# Shaping a helical minibinder for a Paenibacillus UPF0398 protein

A surface that mixes aromatic rings, charged side chains and exposed loop backbone poses a chemical problem: a binder has to cover the oily groups without stranding the polar ones, which lose their water as the proteins meet. The site considered here, on the UPF0398 protein PM3016_4847 from Paenibacillus, is such a surface.

The target sequence is: MSSARRERREDFGRSGASMAMVLFCAKAAPGTIITDDSRYTARQDGSPVIRRPSFFFGDAGRVSWVGCGILHNNMRSRGSPRAETEERYPLKRVLVTGYKASELGIFSQKHPGIPIIKKAVRAKLLSLLEEGLEWVIVSGQWGVELWAAETALELKTEGWPLQLAVITPFIEPEENWSEDKQNIYRALTARADYVNSVTKTKYDGPWQFKEKDRFLLRNSDGLLLIYDEEQGGSPRFIREMALKHAEKEEGYRILTINAFDLQQIAEEEQLRYDS

The starting binder, 66 residues long, is: DEEREKEKERLAAQIKEAAEAYVERNGDTMSEAEAEELLLDIKEITANHQYYSIDHLKAVLEGLKQ

Folding the sequences together gives this model.
């Protein structure tokens, strides 16, 4: 495995436990729903024309990705190859995504793995804040994205100059969720600094997830992905798209939190280990 | 590898059964919508089991048994 493009320590330092097994202490509450037409069914490369909404972050009124000013005119966003510029490019807008809660075997909001994930995400966001991070972007997926959004709001409350955008693939993604999940999601979006959808209908098909991924990659400076390549799962699709995007966009950064990273944190928290 | 695919198929079946058992044993604390969401979520995972590692499917199964 090449470590050239990934911010990672040692992969497989010890047991090689799966991310889900590391987070293991499943409890009673249900997990997040995955739609029938999730990106798993998007293997059809003959997919229709991808429409790109051009206006979600380009709104002249509220969200301005140029508001910082620092280095934004000095960025080398030319068509240069992806040389050694990753660490030096300012990352002002990070897209955060990863596994769905169900993919991790997490079916309760009280699951002890959630604090571990949030601690890992927090550490990465703090590092990026020291580099000038301004925005966390999530798509509203139940799972890692929700916990990352909570972490961003916690940091904002602590006084960090961080903003949260929730940009969903379609309107009302929570419509069929249980009341408890709807309440959690709606409380979160009420606290977000920007909320919108990439497509302007309710769920209509897997093409909406693809359109959202393309839009968010174009409107971010880097991806923070909670994913383990050896385990697979739904995050593989956006990872593949992000790698292609990074070939075209000088300075686009891809950061990963894998099972080994979470194991390190779980050991520090002295939580139970799986075997 | 045919053996790996057969193991994933066995795990998918076990995951499906475990999800149904999970809903039954948690019926007093789960709404009908919550149960429906869980079963749909599991249906998608099991229908797409080829895109998961064996260890990952085992972890989903263990999560449902707890």
């Amino acid at each position: 495995m090449s470590s050239a493009r990934r911010e990672r320590r040692e992969d497989f330092g010890r047991s090689g436990a799966s991310m889900a097994m590391v987070l293991f202490c499943a409890k009673a509450a249900p997990g997040t729903i995955i739609t029938d037409d999730s990106r798993y069914t998007a293997r059809q490369d003959g997919s229709p024309v991808i429409r790109r909404p051009s206006f979600f972050f380009g709104d002249a009124g509220r969200v301005s990705w140029v508001g910082c000013g620092i280095l934004h005119n000095n960025m080398r966003s030319r068509g240069s190859p992806r040389a050694e510029t990753e660490e030096r490019y300012p990352l002002k807008r990070v897209l955060v995504t990863g596994y769905k809660a169900s993919e991790l075997g997490i079916f309760s909001q009280k699951h002890p793995g959630i604090p571990i994930i949030k601690k890992a995400v927090r550490a990465k966001l703090l590092s990026l804040l020291e580099e000038g991070l301004e925005w966390v972007i999530v798509s509203g997926q139940w799972g890692v994205e929700l916990w990352a959004a909570e972490t961003a709001l916690e940091l904002k409350t602590e006084g960090w100059p961080l903003q949260l955008a929730v940009i969903t693939p379609f309107i009302e993604p929570e419509e069929n969720w249980s009341e408890d999940k709807q309440n959690i999601y709606r409380a979160l979006t009420a606290r977000a600094d920007y909320v919108n959808s990439v497509t302007k209908t309710k769920y209509d098909g897997p093409w909406q997830f693809k359109e959202k991924d393309r839009f968010l990659l174009r409107n971010s400076d880097g991806l923070l992905l909670i994913y383990d390549e050896e385990q697979g799962g739904s995050p593989r699709f956006i990872r593949e798209m992000a790698l292609k995007h990074a070939e075209k966009e000088e300075g686009y950064r891809i950061l990963t939190i894998n099972a080994f990273d979470l194991q390190q944190i779980a050991e520090e928290e002295q939580l139970r280990y799986d075997s | 590898d045919e053996e790996r695919e057969k193991e994933k198929e066995r795990l998918a079946a076990q995951i499906k059964e475990a999800a149904e058992a999970y809903v039954e044993r948690n019926g007093d604390t789960m709404s009908e919508a919550e149960a429906e969401e869980l079963l749909l979520d599991i249906k998608e995972i099991t229908a797409n089991h080829q895109y998961y590692s064996i260890d990952h499917l085992k972890a989903v199964l263990e999560g449902l048994k707890q």

All structures and effects on binding described here come from computer prediction, not from laboratory measurement. Each design makes one or more swaps in the binder, working from the running best, which is initially the starting sequence.

## The face formed by helices 2 and 3

Do E34→F, I45→T, Y51→Q and L64→Y undermine what the running best does well? Binder E34, I45 and L64 rest against target S178, S102 and F107, respectively, while binder Y51 lies on target R236 and shares a backbone hydrogen bond with G233. Yes, predicted binding falls sharply. The variant has no reliable placement on the target, and no single swap can be blamed.

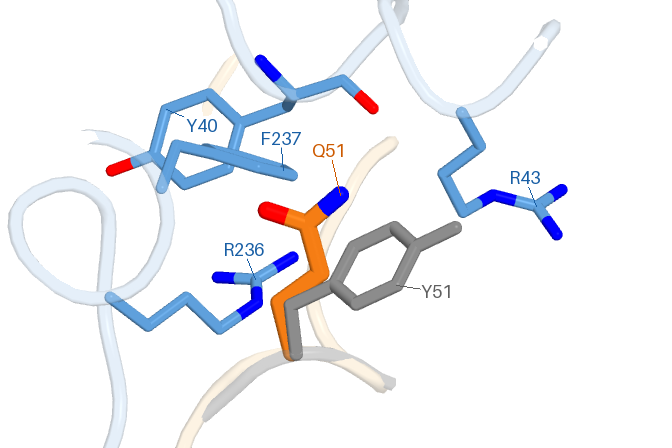
Y51→Q overlaid on the earlier pose, with the old side chain gray, the new one orange, and target Y40, R43, R236 and F237 blue. Here and below, any dashes link polar atoms that lie close in one sampled model; a bond that most other predictions lack is treated as absent in the text.

What do E44→W, H56→Y, G63→M and L64→M do to affinity? Binder H56 touches target Y99 and Q231 and hydrogen-bonds to the E103 backbone. Binder L64 meets target F107, while E44 grazes target K100 and G63 grazes target F24, G105 and F107. The swaps greatly reduce predicted affinity. Added bulk may crowd the interface, but there is no dependable pose to inspect.

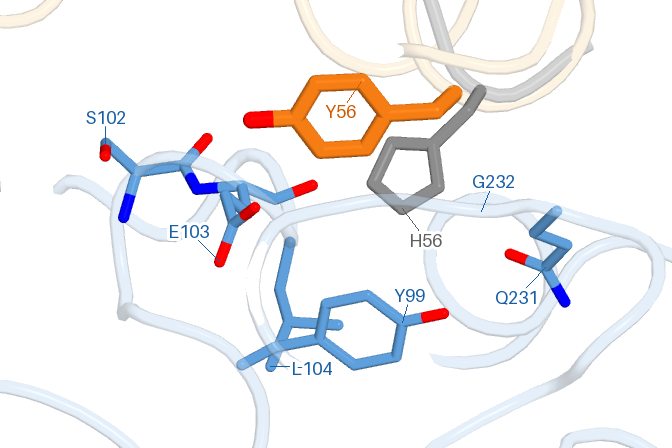
H56→Y overlaid on the earlier pose, beside target Y99, E103 and Q231.

Is a design with I15→L and E44→P going to bind worse? Binder I15, in helix 1, has no lasting target contact, and E44, in helix 2, only brushes target K100. No, it is predicted to bind about equally, and the running best stays. Neither new residue holds the target. The binder shifts, its E37 and D41 gaining polar contacts with target S178 and K181 as its E34 and D41 lose packing, changes that may cancel out.

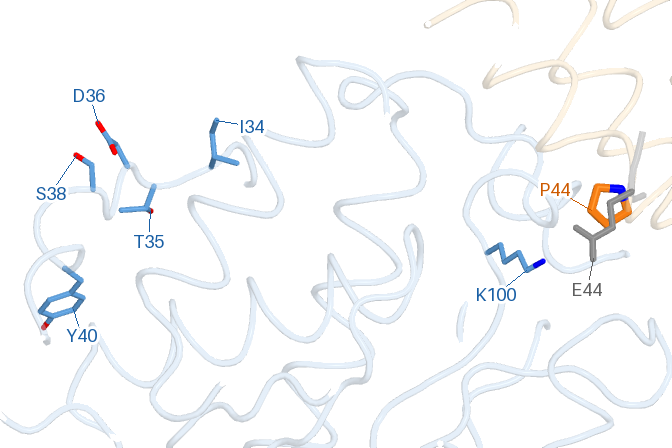
E44→P with target residues including D36, Y40 and K100.

## Helix 3 and the target's phenylalanines

Would V60→H tighten or loosen the grip? Binder V60 sits just within reach of target S102, E103, G105 and F107. The swap loosens the modelled grip severely. No trustworthy arrangement emerges, perhaps because a larger, polar ring cannot fit the space that valine occupies.

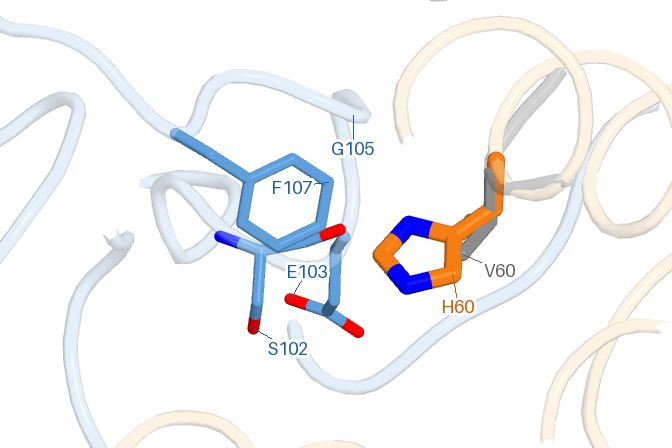
V60→H overlaid on the earlier pose, among target S102, E103, G105 and F107.

Should G63→A be considered a gain-of-binding swap? Binder G63 makes only glancing contact with target F24, G105 and F107. Yes, the predicted gain is large, and this design becomes the running best. A63 settles against target F24 and G105, and the pose adjusts so that binder E37 leans on target S178. The added methyl group probably fills a small gap, and alanine also favors a helix more than glycine does.

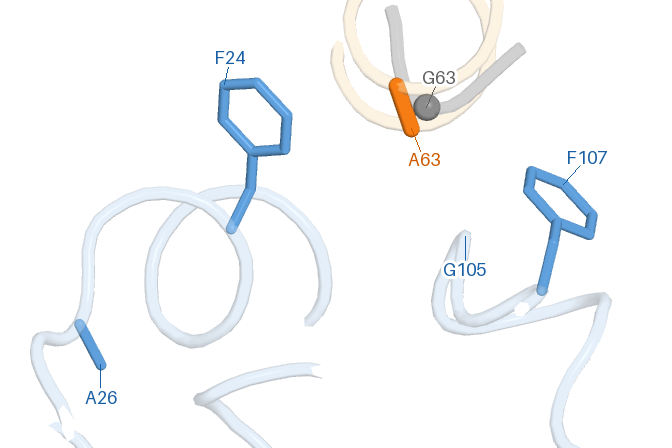
G63→A with target F24, A26, G105 and F107.

Does E62→A leave the target bound more firmly? In the running best, binder E62 just skims target F24. No, the prediction is less firmly, so the swap is set aside. A62 has no steady partner, the binder moves, and its H56 loses contact with target Y99. That movement may matter, though the contacts give no clear cause.

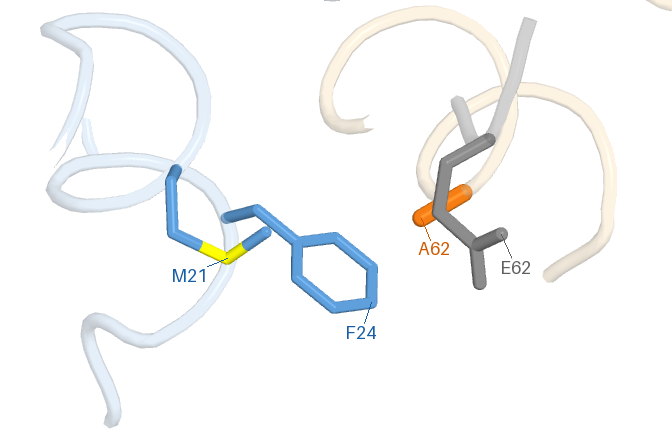
E62→A beside target M21 and F24.

## The target's W177 loop and the wider binder surface

Does pairing A33→K with E62→A undermine the running best? Binder A33, in helix 2, touches target S178, and E62 still skims target F24. No, it builds on it: predicted binding improves, and both swaps are carried forward. K33 lies along target W177 and S178 and hydrogen-bonds to the N176 backbone. Binder Q66 also reaches target F24, though H56 again leaves target Y99. Since E62→A alone does worse, the credit goes to lysine, whose long carbon chain and amine tip plausibly suit a ring next to a backbone carbonyl.

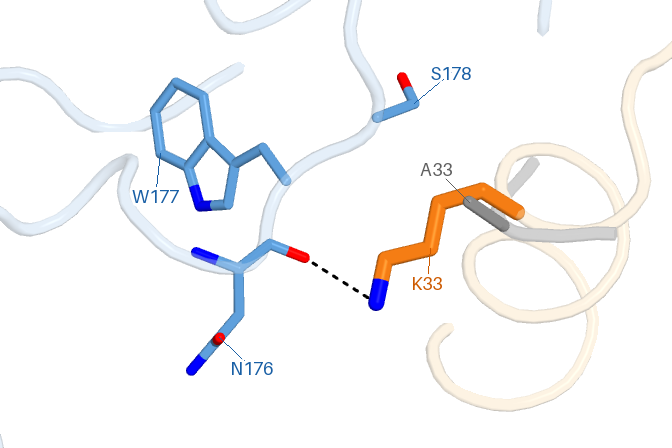
A33→K with target N176, W177 and S178.

What happens to affinity with K33→M, L38→A, I45→E and H56→N? Binder K33 holds the target's W177 loop, L38 meets target F107, I45 covers target S102 and E103, and H56 engages target E103 and Q231. Computed affinity drops steeply, and no convincing pose remains. Placing an acid near target E103 could contribute, but the four effects cannot be separated.

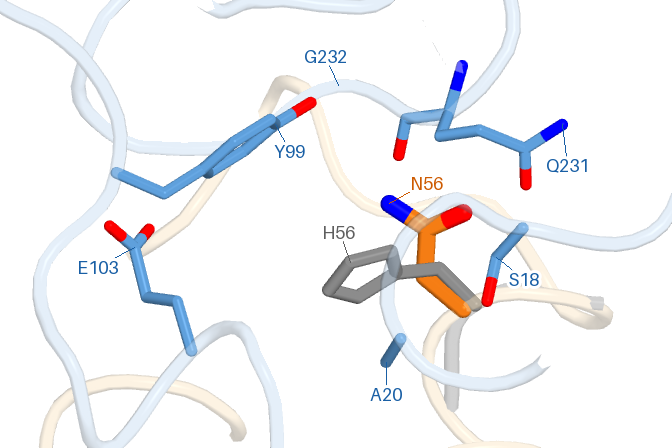
H56→N overlaid on the earlier pose, near target S18, Y99, E103 and Q231.

Is the R4→E design going to bind worse? Binder R4 lies in helix 1 and has no consistent contact with the target. Yes, it is predicted to bind far worse. E4 also stays clear of the target, yet the pose changes and binder H56 gains a hydrogen bond to target Q231. These contacts do not explain the loss.

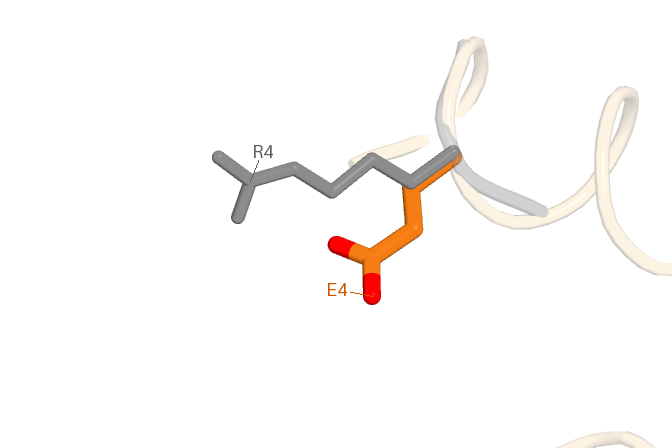
R4→E, with the old binder overlaid on the new pose and no target residue near enough to draw.

Would L38→A alone tighten or loosen the grip? Binder L38, in helix 2, presses against target F107. The swap is expected to loosen it and is not kept. A38 still touches that ring, and binder H56 regains target Y99, but a methyl group presumably buries less of the phenylalanine than leucine does.

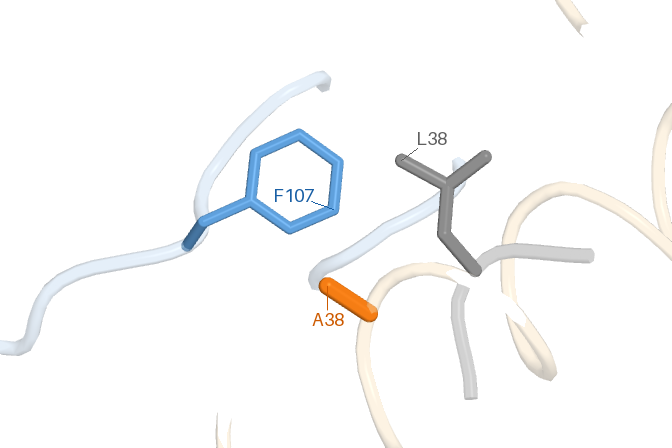
L38→A next to target F107.

Should Q14→E, I15→M, G27→A and A59→G together count as a gain of binding? Binder Q14 and I15 in helix 1, and G27 in a loop, make no sustained target contact, while A59 in helix 3 sits against target A20 and M21. Yes, modelled binding improves, and all four enter the running best. The first three remain off the interface, and G59 only grazes target S18, A20 and M21. Binder D55 gains a backbone hydrogen bond to target S18, and H56 returns to target Y99. Removing the methyl may let helix 3 seat differently, but no swap is tested alone.

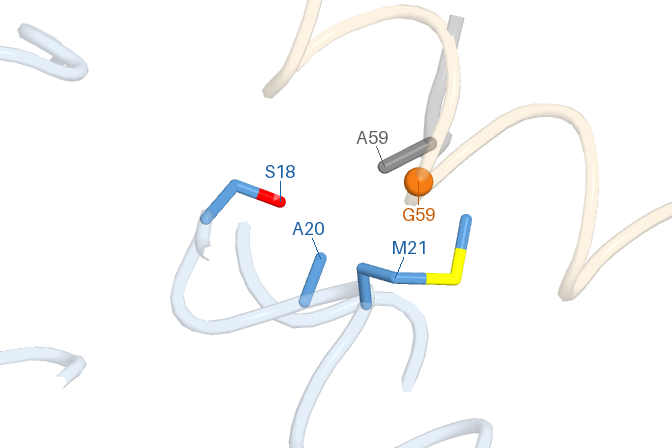
A59→G with target S18, A20 and M21.

## Polar contacts at the target's S178 and Q231 loops

Does E37→H leave the target held more firmly? Binder E37, in helix 2, lies against target W177, hydrogen-bonds to both the backbone and side chain of S178, and forms a salt bridge with K181. No, the predicted hold is weaker. H37 keeps target W177 and bonds to the N176 backbone, while binder K33 loses both of those contacts and E34 picks up target S178. A mostly neutral ring seems a poor substitute for a carboxylate facing serine and lysine.

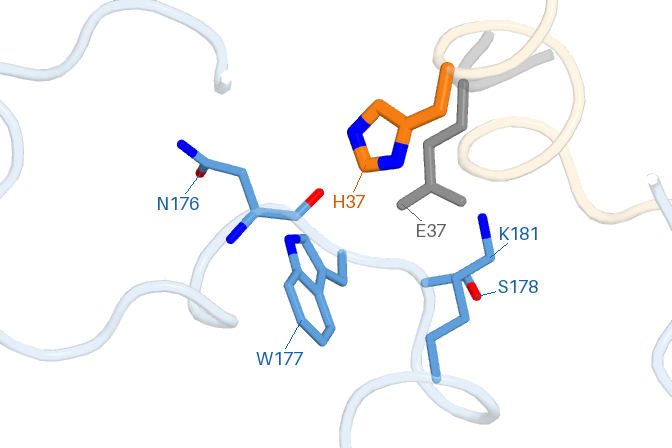
E37→H with target N176, W177, S178 and K181.

Does H56→Y on its own undermine the running best? Binder H56, in helix 3, nestles among target S18, Y99 and Q231 and hydrogen-bonds to the E103 backbone. Yes, it badly undermines predicted binding. Y56 keeps that bond and touches target E103 and Q231, but no longer S18 or Y99. The binder shifts, and its I45, S53 and A62 each lose a contact, suggesting that the larger ring pries neighboring parts of the interface apart.

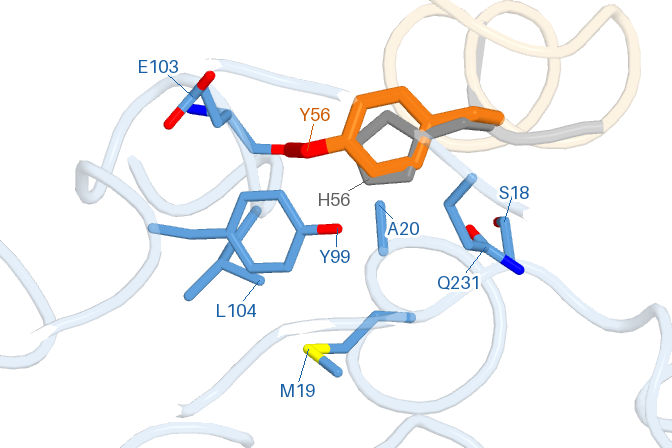
H56→Y among target residues including S18, Y99, E103 and Q231.

What do M15→I, Y52→F, D55→P and A62→E do to affinity? Binder M15 is off the interface, loop residue Y52 hydrogen-bonds to target E103, the D55 backbone bonds to target S18, and A62 now rests on target F24. They reduce computed affinity by a wide margin. In an altered pose, F52 still lies against target E103 and G233 but lacks the hydrogen bond, while P55 and E62 keep their predecessors' contacts. The missing hydroxyl is a reasonable suspect, though it is not isolated.

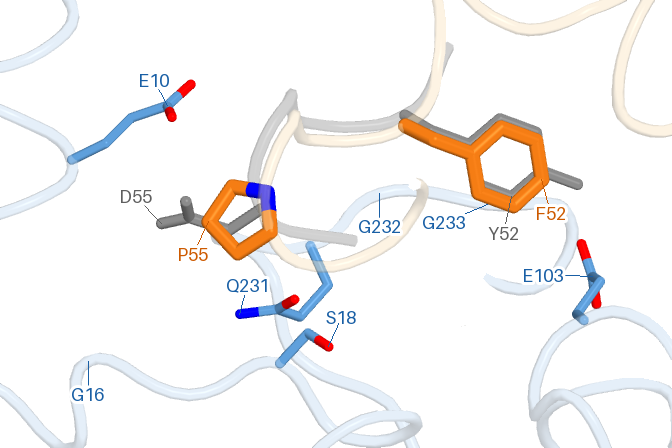
Y52→F and D55→P with target residues including S18, E103 and G233.

Is the D41→E design going to bind worse? Binder D41, in helix 2, fits against target S102. Yes, far worse in the prediction. E41 keeps that contact and adds a salt bridge to target K181, but the binder moves, with H56 leaving target S18 and A62 leaving target F24. The extra methylene may gain a local charge pair at the expense of the overall fit.

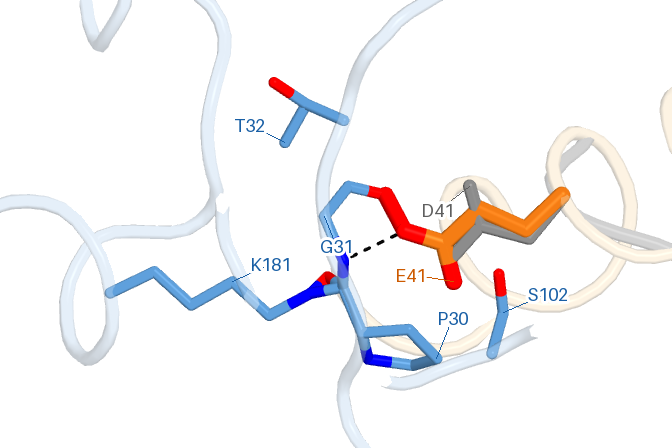
D41→E near target S102 and K181, with the old binder overlaid on the new pose.

Would E34→L, E37→D, S53→D and A62→G tighten or loosen the grip? Binder E34 sits near the like charge of target D180, E37 grips target W177, S178 and K181, S53 hydrogen-bonds to target Q231, and A62 touches target F24. They loosen the predicted grip greatly. L34 meets target K181, and D37 retains its salt bridge but loses its packing and its bond to the target S178 side chain. D53 keeps its backbone bond but loses serine's additional one, and G62 loses target F24. These losses together probably outweigh any relief of charge repulsion.

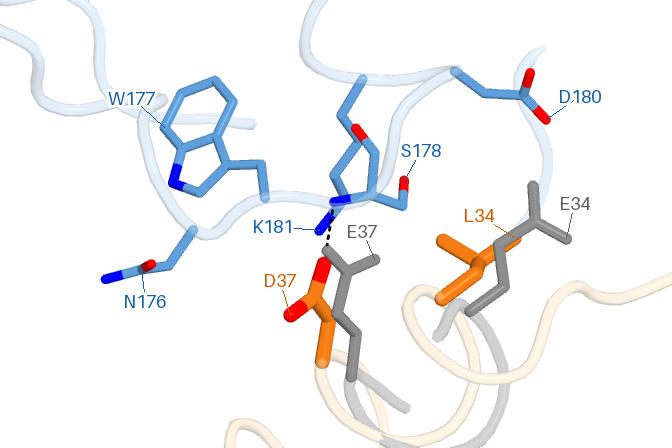
E37→D and E34→L with target W177, S178, D180 and K181.

Should E37→A be considered a gain-of-binding swap? Binder E37 faces target W177, S178 and K181 with its packing, hydrogen bonds and salt bridge. No, the design loses predicted binding and is not kept. A37 has no stable contact, and although binder E34 reaches target S178, K33 lets go of target N176 and W177. Histidine disturbs K33 in the same way, so the acid may also help position that lysine.

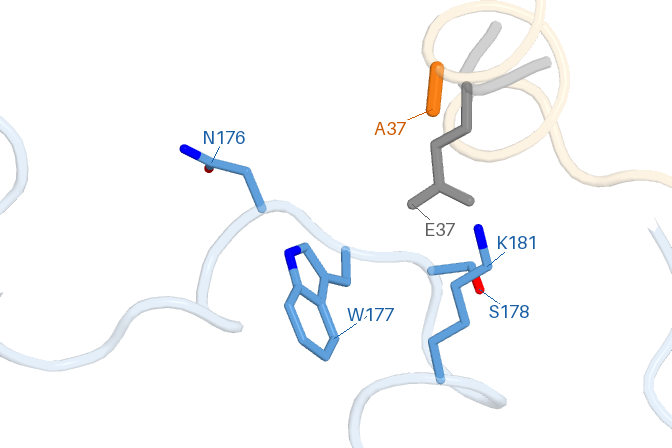
E37→A with target N176, W177, S178 and K181.

## The whole interface

The best design overall carries Q14→E, I15→M, G27→A, A33→K, A59→G, E62→A and G63→A. It is predicted to bind far better than the starting binder, with a confidently modelled interface.

Its sequence is: DEEREKEKERLAAEMKEAAEAYVERNADTMSEKEAEELLLDIKEITANHQYYSIDHLKGVLAALKQ

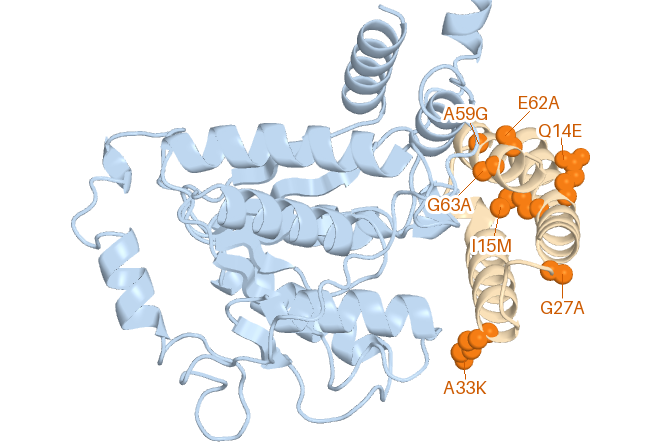
The final complex, with the target pale blue, the binder pale orange, and side chains that differ from the start shown as orange spheres.

The predictions favor a hydrophobic cover for target F107, supplied by binder Y22, L38, I42 and L64, with leucine preferred over alanine at 38. Nearby, helix 3 does well with compact side chains: alanine rather than glycine at 63, and valine rather than histidine at 60. Glycine at 59 is supported only as part of a group.

At the target's W177 loop, the predictions favor long, charged binder residues: lysine at 33 to reach the backbone, and glutamate at 37 to pair with target S178 and K181. Toward the other end, binder Y51 and S53 make backbone bonds to target G233 and Q231, Y52 offers its hydroxyl to target E103, and histidine at 56 fits far better than tyrosine.

They disfavor extra length at binder position 41, larger side chains like those tried at 56 and 60, loss of the acid at 37 and, for reasons the contacts do not reveal, charge reversal at 4. A new salt bridge or hydrogen bond does not by itself improve predicted binding, so each is best weighed against what happens across the rest of the interface.